The target was the transcriptional regulator MraZ from Paracoccaceae: MTVGPKRAQSGPTAGRASEEARPVFVPREAGVGRALRPAFRGKSVHKVDGKGRVSIPASFRVELRRGDPEWSDGEPPRFILVHGQARQAGYLECYTIAEMARLERKIRKIPTREARENAVRMYITESTYLEVDPNGRIVLPKDLRELIGAEDELLFLGHLDTFRIALPEVARAEEEARRARMIEGDPGSDPLAALDLIPDEDDE

The starting binder was a nanobody, numbered sequentially here rather than by an antibody scheme: QVQLQESGGGLVQAGGSLRLSCVASGRISRGALMVWFRQAPGKERKFVAAIVFQVTYYAESVKGRFTISRDNAKNTVHLQMNSLKPEDTAVYYCHSSNTRTKEEYWGKGTQVTVSS

The two are predicted to dock like this:
Amino acid sequence: MTVGPKRAQSGPTAGRASEEARPVFVPREAGVGRALRPAFRGKSVHKVDGKGRVSIPASFRVELRRGDPEWSDGEPPRFILVHGQARQAGYLECYTIAEMARLERKIRKIPTREARENAVRMYITESTYLEVDPNGRIVLPKDLRELIGAEDELLFLGHLDTFRIALPEVARAEEEARRARMIEGDPGSDPLAALDLIPDEDDE
Amino acid sequence: QVQLQESGGGLVQAGGSLRLSCVASGRISRGALMVWFRQAPGKERKFVAAIVFQVTYYAESVKGRFTISRDNAKNTVHLQMNSLKPEDTAVYYCHSSNTRTKEEYWGKGTQVTVSS
């Protein structure tokens, strides 16, 4: 997804371009909606006070504003926090407004009623809106703090299209488990091999 | 300062079960990372399972057979090991770490031997 620059030098001259235009599958990464999928990057640990206030990384706040079609200067950035998997996975997953809208459209297209209802429960019912205050902080609701075991620190982890909030120790535990899978030779542990399967876009 | 003491190891036939316990001498936060590692003779120490708060993680080789849990009232972490195999034979170590202070603590280990 993210990956590199969008396509694309267009380019070619008309006649032959018609065949290239035929892959009018327009590279997925842009189109209108393609224009600006978020790219949440990096990780940082932030202190949480007794009321549940915690700073959102500055670069994440930029992505939140960019991903909100109705945001304008002077208004708080908004986002949607999903907690349906938090008890088992240990993290809260945070979507821009636009990314959540994209997910909602996909959910509506799930053909099997039971699967669709399970997705609605996981991503829509178990979600809430949050606003970032003028100082760049949110108040994480008490029930969500209790759900993930939050005390005085939280890790913010960029996950490309979303970001995650978790105990720092969750990230360390996942690292240990991932390292163990690499030692066991799990084929899915090699991201370079996975990337090699995906063709480069035209980068000329 | 925290000291960790494992117990519950022993000799068991393949297919059997054992329950390991790790008791901490000092208070361990519910959010602390608690890990079981194991080390077979001549091999490097390997991750087995971890628990943070109520979230659990397992090495693929033990998934479905082992269950990690914690009893905060007794300051204890358990590893329930079912359907044991000879390749589970190892010394099992309990480990705790605190990401804020960077302190790490290890138990002395408990031997698990699975005979065929």

All structures and effects on binding were computed predictions, and none was measured.

The first mutant combined S97I and E104D in CDR3 and scored far below the starting design. Binder S97 had hydrogen-bonded to target R172, which isoleucine could not do, while position 104 gave up only a marginal contact. The nanobody shifted, and despite new contacts elsewhere, its L33 came away from target E169 and R172, and its F47 from E176. The starting sequence remained the working design.

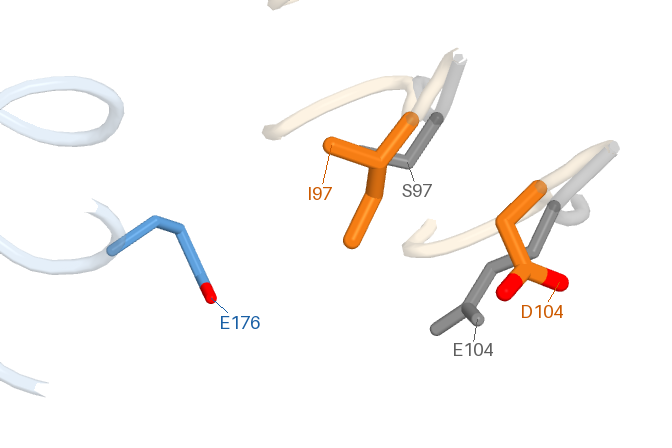
S97I and E104D near target E176, with the old binder laid onto the new pose, old side chains gray, new ones orange and target residues blue. The close-ups each come from a single predicted structure, whose polar contacts are dashed; the text goes by what most predictions agree on, which may be fewer bonds.

L33I in CDR1, with H95T and S97D in CDR3, gave a much poorer predicted binder. I33 still lay against target E169, R172 and A173, position 95 stayed out of contact, and D97 turned the hydrogen bond with R172 into a salt bridge. These apparently reasonable contacts did not explain the loss.

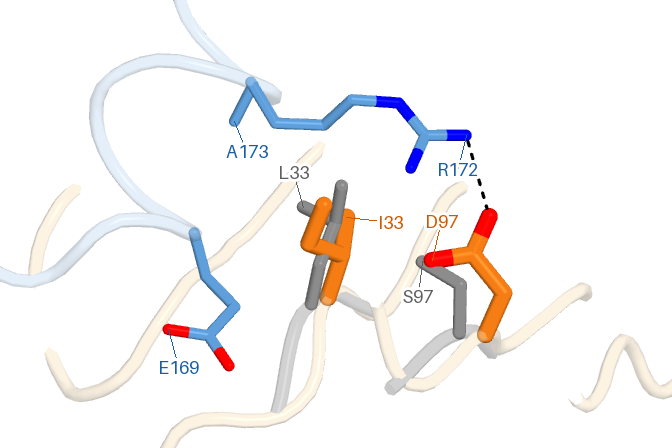
L33I and S97D beside target E169, R172 and A173.

One substitution in each CDR, S29L, Y57F and R100S, left the prediction about unchanged. The binder lost a hydrogen bond from position 29 to target E151 and a salt bridge from position 100 to D152, perhaps offset by new bonds from its R30 and T99. F57 covered target A173, E174 and A177 as tyrosine had, suggesting that the hydroxyl was dispensable. The mutant was not adopted.

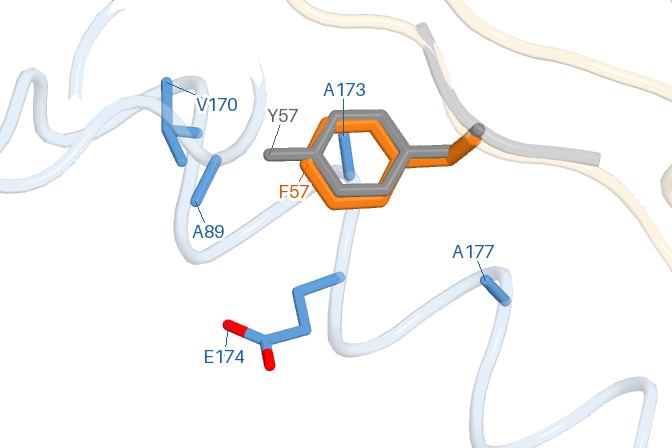
Y57F with target A173, E174 and A177.

A32L in CDR1, F53I in CDR2 and R100Q in CDR3 also scored level with the working design and were left behind. L32 made no lasting contact, and the smaller I53 reached target G149 but no longer I148. Q100 rested against target E153 in place of the salt bridge to D152, a second sign that this charge pair could be spared.

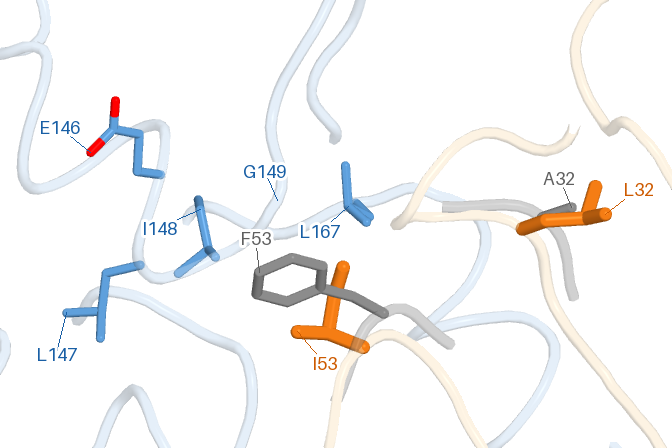
F53I and A32L near target I148, G149 and L167.

G31N in CDR1, together with N98R and T99S in CDR3, came out ahead in the prediction. Where glycine had offered no side chain, N31 hydrogen-bonded to target E151 and the backbone of G149, and lay against L167. Position 98, previously unengaged, formed salt bridges with target D152 and E169. S99 bonded to target E153, touched P168 and held E169 through its own backbone. Hydrogen-bond donors and a positive charge plausibly suited this acidic surface, although the individual contributions were not separated. All three substitutions entered the working design.

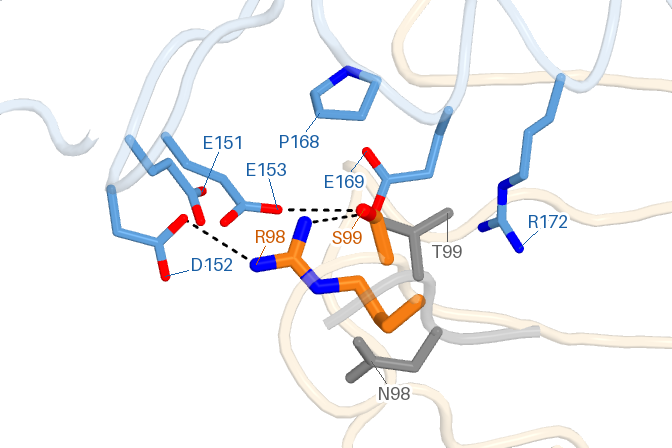
T99S and N98R among target D152, E153, P168 and E169.

R30W in CDR1 and F53L in CDR2 were predicted to be harmless but brought no advantage, and were not kept. Tryptophan exchanged a salt bridge with target E151 for a hydrogen bond and added contact with G149. Leucine preserved the packing against target I148 and G149 and extended it to L167, so an aromatic ring seemed unnecessary at position 53.

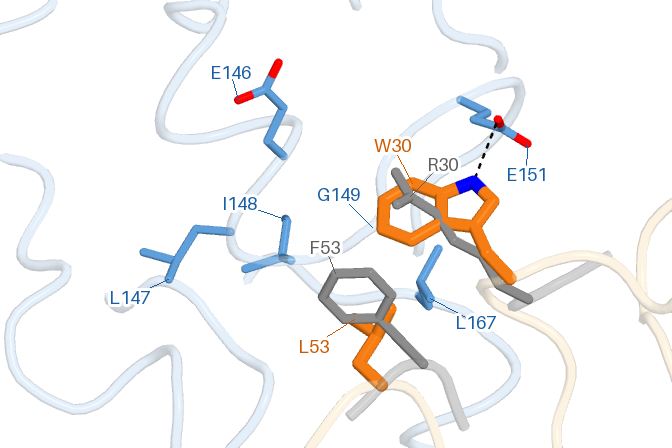
F53L and R30W beside target I148, G149, E151 and L167.

Pairing L33Y in CDR1 with A50P in CDR2 was expected to hurt binding considerably. Locally the interface grew, as Y33 added a hydrogen bond to target E176 and P50 settled against A173. In CDR3, however, R98 lost its salt bridge to target E169, and S99 lost E153 and P168. The bulkier ring or the rigid proline may have disturbed the fit of the neighbouring loop.

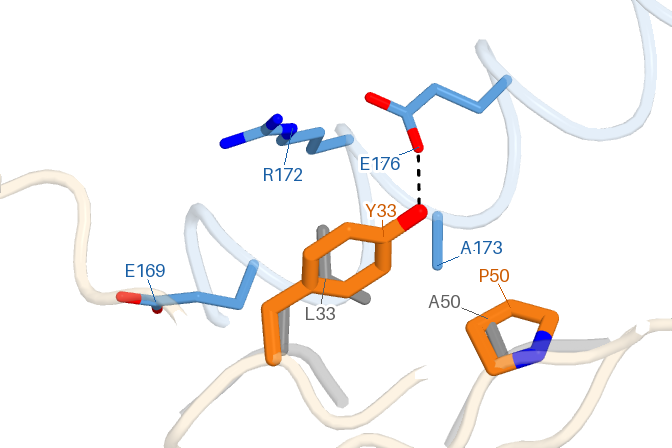
L33Y and A50P with target E169, R172, A173 and E176.

The CDR2 mutant carrying F53Q and Y57F scored about the same as the working design and did not replace it. Glutamine stayed against target G149 but gave up I148, while F57 retained the contacts with A173 and E174. Position 53 thus appeared to accept a polar side chain as well as a hydrophobic one.

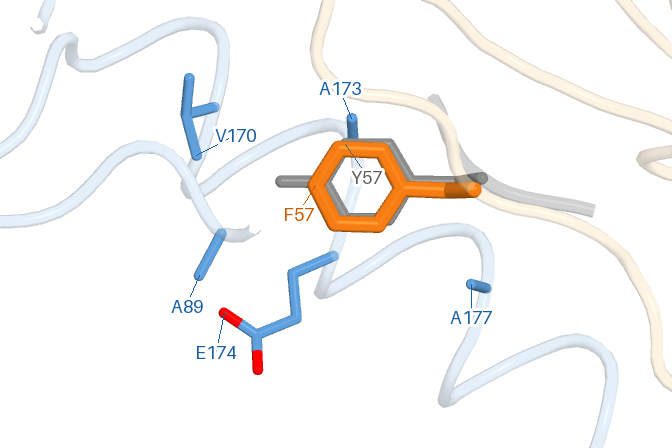
Y57F near target V170, A173, E174 and A177.

With S29K in CDR1 and V52I and Q54I in CDR2, the nanobody fell far behind in the prediction. K29 gained a salt bridge to target E151 and I52 added contact with L167, but I54 could only lean on R87, to which glutamine had hydrogen-bonded. Binder L33 also lost target A173, and both S99 and R100 lost their bonds to E153. One possibility was that the extra methyl group at position 52 altered how the loops were seated.

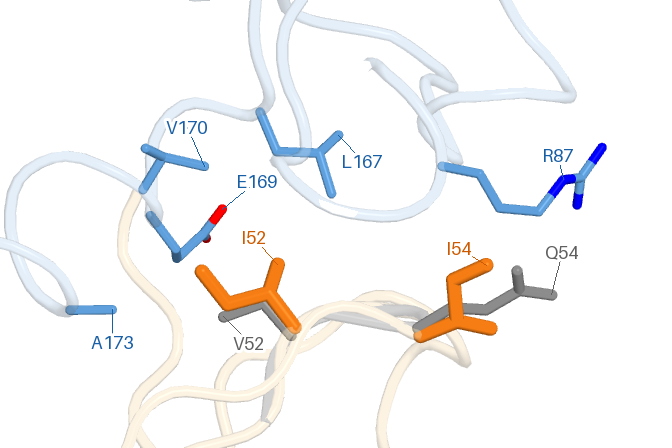
V52I and Q54I beside target R87, L167, E169 and V170.

The CDR3 substitutions R98Q and S99Q made little predicted difference and were not retained. The salt bridges from position 98 to target D152 and E169 disappeared, as did the loop's hydrogen bonds to E153. Q99 still touched target P168 and bonded to E169 through its backbone. The conspicuous salt bridges of R98 therefore seemed less important than their appearance suggested.

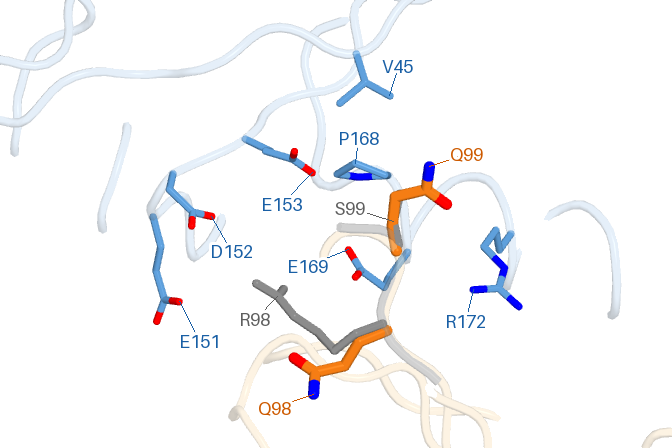
S99Q and R98Q among target D152, E153, P168, E169 and R172.

Combining F53R with Y57F in CDR2 produced a better predicted binder. The long arginine side chain maintained the packing against target I148 and G149 while adding a hydrogen bond to the backbone of E146. F57 covered target A173, E174 and A177, and binder Q54 and V55 gained contacts with R87 and Q88, respectively. Because Y57F had been neutral alongside F53Q, the comparison pointed to arginine, probably for its ability both to pack and to donate a hydrogen bond near the end of a helix. Both substitutions were carried into the working design.

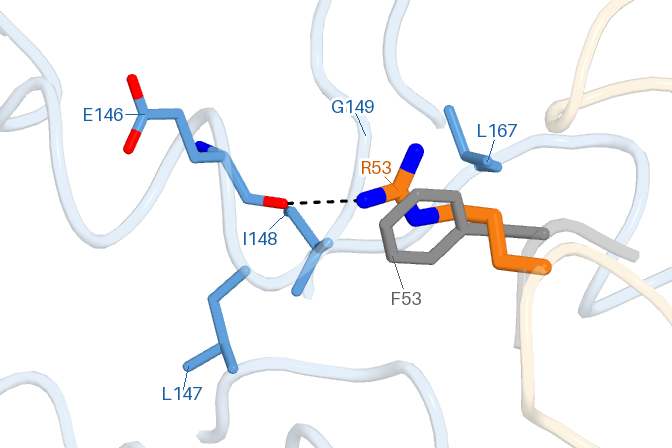
F53R with target E146, I148 and G149.

A59V in CDR2 and S99D in CDR3 came out even with this new working design, which stayed in place. Valine packed more fully against target A180, R181 and E184. D99 formed a salt bridge with target R172 but sat close to the like-charged E169, and the loop's bonds to E153 were lost. Gains and losses may have cancelled.

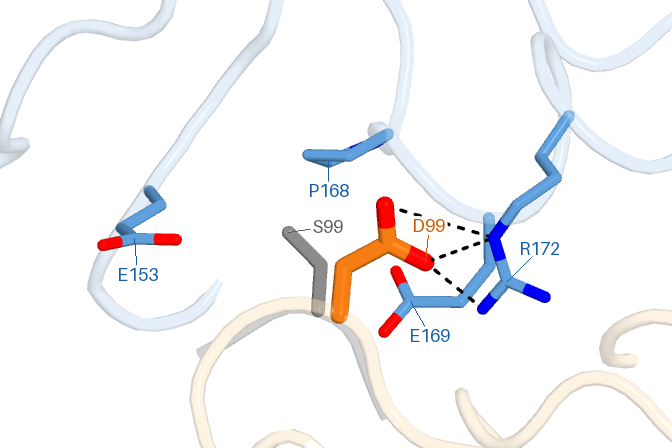
S99D beside target E153, P168, E169 and R172.

The mutant with N31K, V55F and S97A, spanning all three CDRs, scored below the working design. K31 formed a salt bridge with target E151 but surrendered asparagine's hydrogen bond to the G149 backbone. F55 left target Q88 and A89 for I148 and V170, and A97 had no hydroxyl to offer R172. Binder R53 and Q54 also lost their bonds to the target backbone at E146 and R87. The new contacts apparently did not make up for the old.

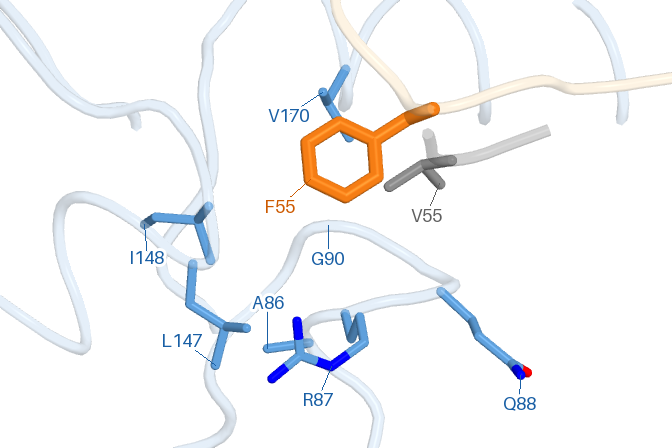
V55F near target Q88, G90, I148 and V170.

V52Y and F57M in CDR2, with R100Y in CDR3, were predicted to be very harmful. The mutant could not be placed reliably on the target, so its contacts were unknown. Binder V52 had fitted against target E169 and V170, where tyrosine may have been too large, but the ring at position 57 and the salt bridge from R100 to target D152 were removed at the same time.

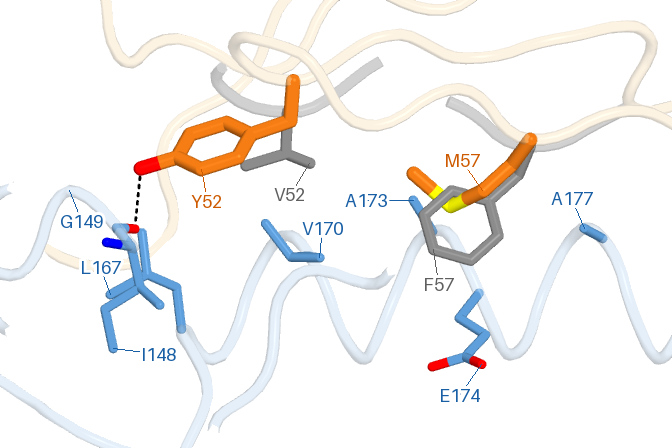
V52Y and F57M with target L167, V170, A173, E174 and A177.

Three CDR1 substitutions, S29D, N31E and L33Y, scored far below the working design. D29 found no stable partner, and E31 lost the bond to the target backbone at G149 while placing a negative charge beside E151. Y33 kept leucine's contacts, yet binder R98 lost target E169, as in the earlier mutant containing L33Y. Charge repulsion and added bulk were both plausible causes.

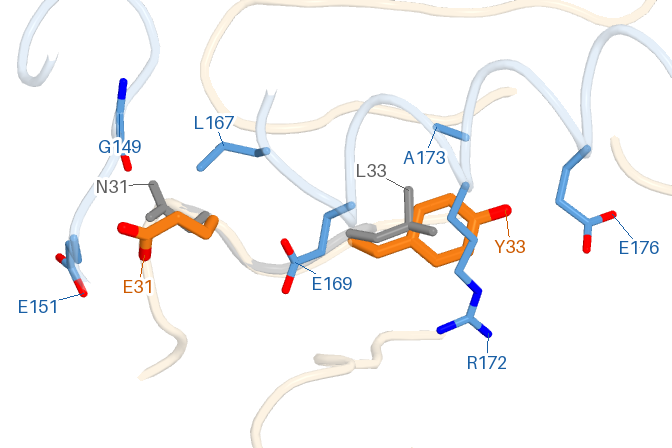
N31E and L33Y among target G149, E151, E169, R172 and A173.

S29D in CDR1, Y58F in CDR2 and R98S in CDR3 were together predicted to be harmless, though they were not taken forward. D29 lay near the like charges of target E151 and E169 without evident cost, and position 58 only grazed A177 with either ring. S98 gave up both salt bridges while binder S99 switched from target E153 to R172, again suggesting that this part of CDR3 could rearrange.

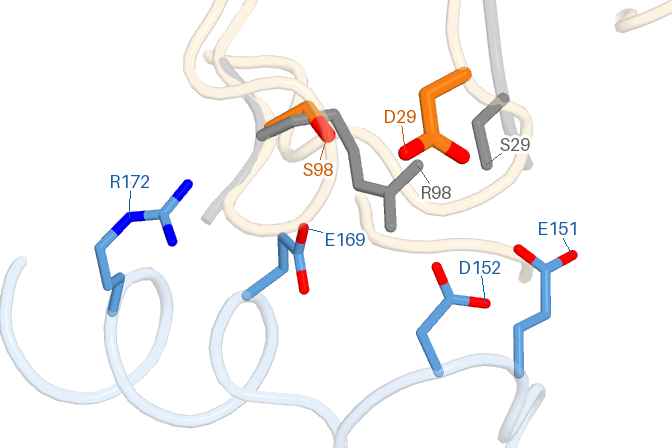
R98S and S29D beside target E151, D152, E169 and R172.

When S29D was combined with L33A in CDR1 and A50D in CDR2, the result was a far poorer predicted binder. No dependable binding arrangement emerged. Since S29D had just been tolerated, suspicion fell on the other two substitutions. Alanine removed most of the side chain that had covered target E169, R172 and A173, and D50 introduced a charge where a methyl group had lain near A173.

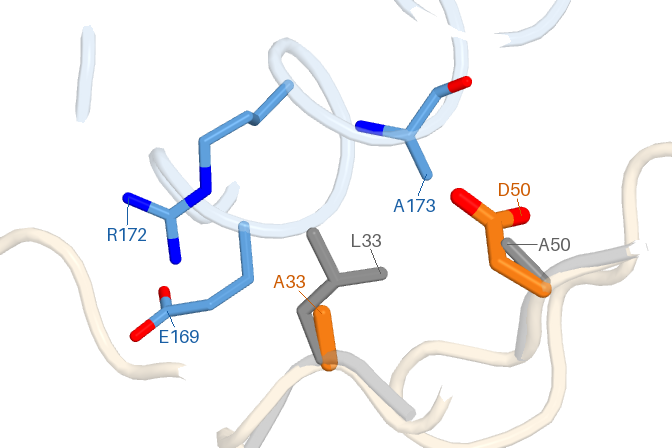
L33A and A50D near target E169, R172 and A173, with the mutant laid onto the earlier design's pose.

V52N in CDR2 with R100Y in CDR3 came out far behind in the prediction. The polar N52 touched target V170 but no longer E169, and the adjacent binder residues R53 and Q54 lost packing on I148 and a hydrogen bond to R87, respectively. Y100 kept its backbone bond to target E153 but could not form the salt bridge with D152. Earlier mutants had tolerated losing that bridge, making position 52 the likelier cause, although an effect of the tyrosine could not be excluded.

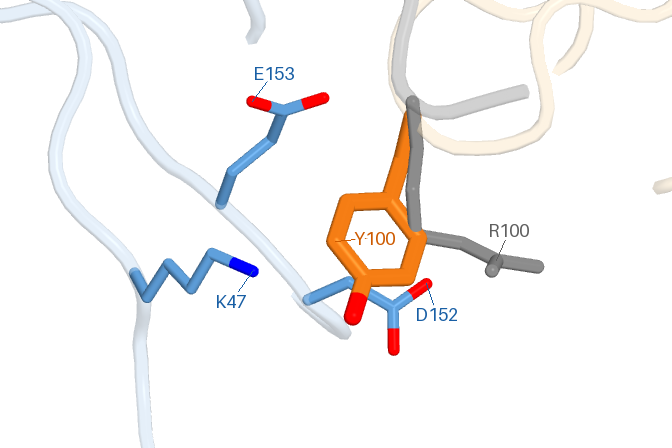
R100Y with target K47, D152 and E153.

The best design overall carried G31N, F53R, Y57F, N98R and T99S, and scored far above the start with a confidently predicted interface: QVQLQESGGGLVQAGGSLRLSCVASGRISRNALMVWFRQAPGKERKFVAAIVRQVTFYAESVKGRFTISRDNAKNTVHLQMNSLKPEDTAVYYCHSSRSRTKEEYWGKGTQVTVSS

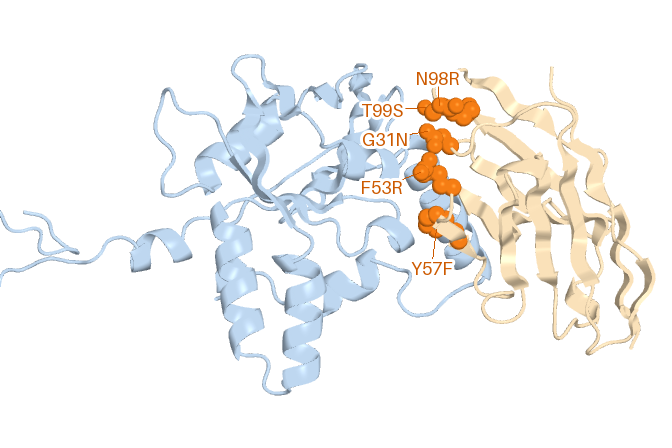
The final complex, with the target pale blue, the binder pale orange and side chains that differ from the start as orange spheres.

Taken together, the predictions favored a binder that laid closely fitting hydrophobic side chains along the target helix running from P168 towards E184. Binder L33 covered E169, R172 and A173, V52 met E169 and V170, an aromatic ring at position 57 lay over A173 and E174, and framework F47 continued the contact to A180. Beside them, the small S97 hydrogen-bonded to target R172. Every mutant that altered L33, V52 or S97 scored lower, although always with other substitutions present, so these residues appeared the most important to preserve.

Around this core, the predictions favored hydrogen bonds to the target backbone, from binder N31 to G149, R53 to E146 and Q54 to R87. Polar residues at binder positions 98 to 100 suited the acidic patch of D152, E153 and E169, but their individual salt bridges seemed replaceable. The changes to avoid were a different size or shape at positions 33 and 52, polarity at 52, proline or aspartate at 50, and a charged residue in place of N31. An added salt bridge was not by itself a reliable sign of better predicted binding.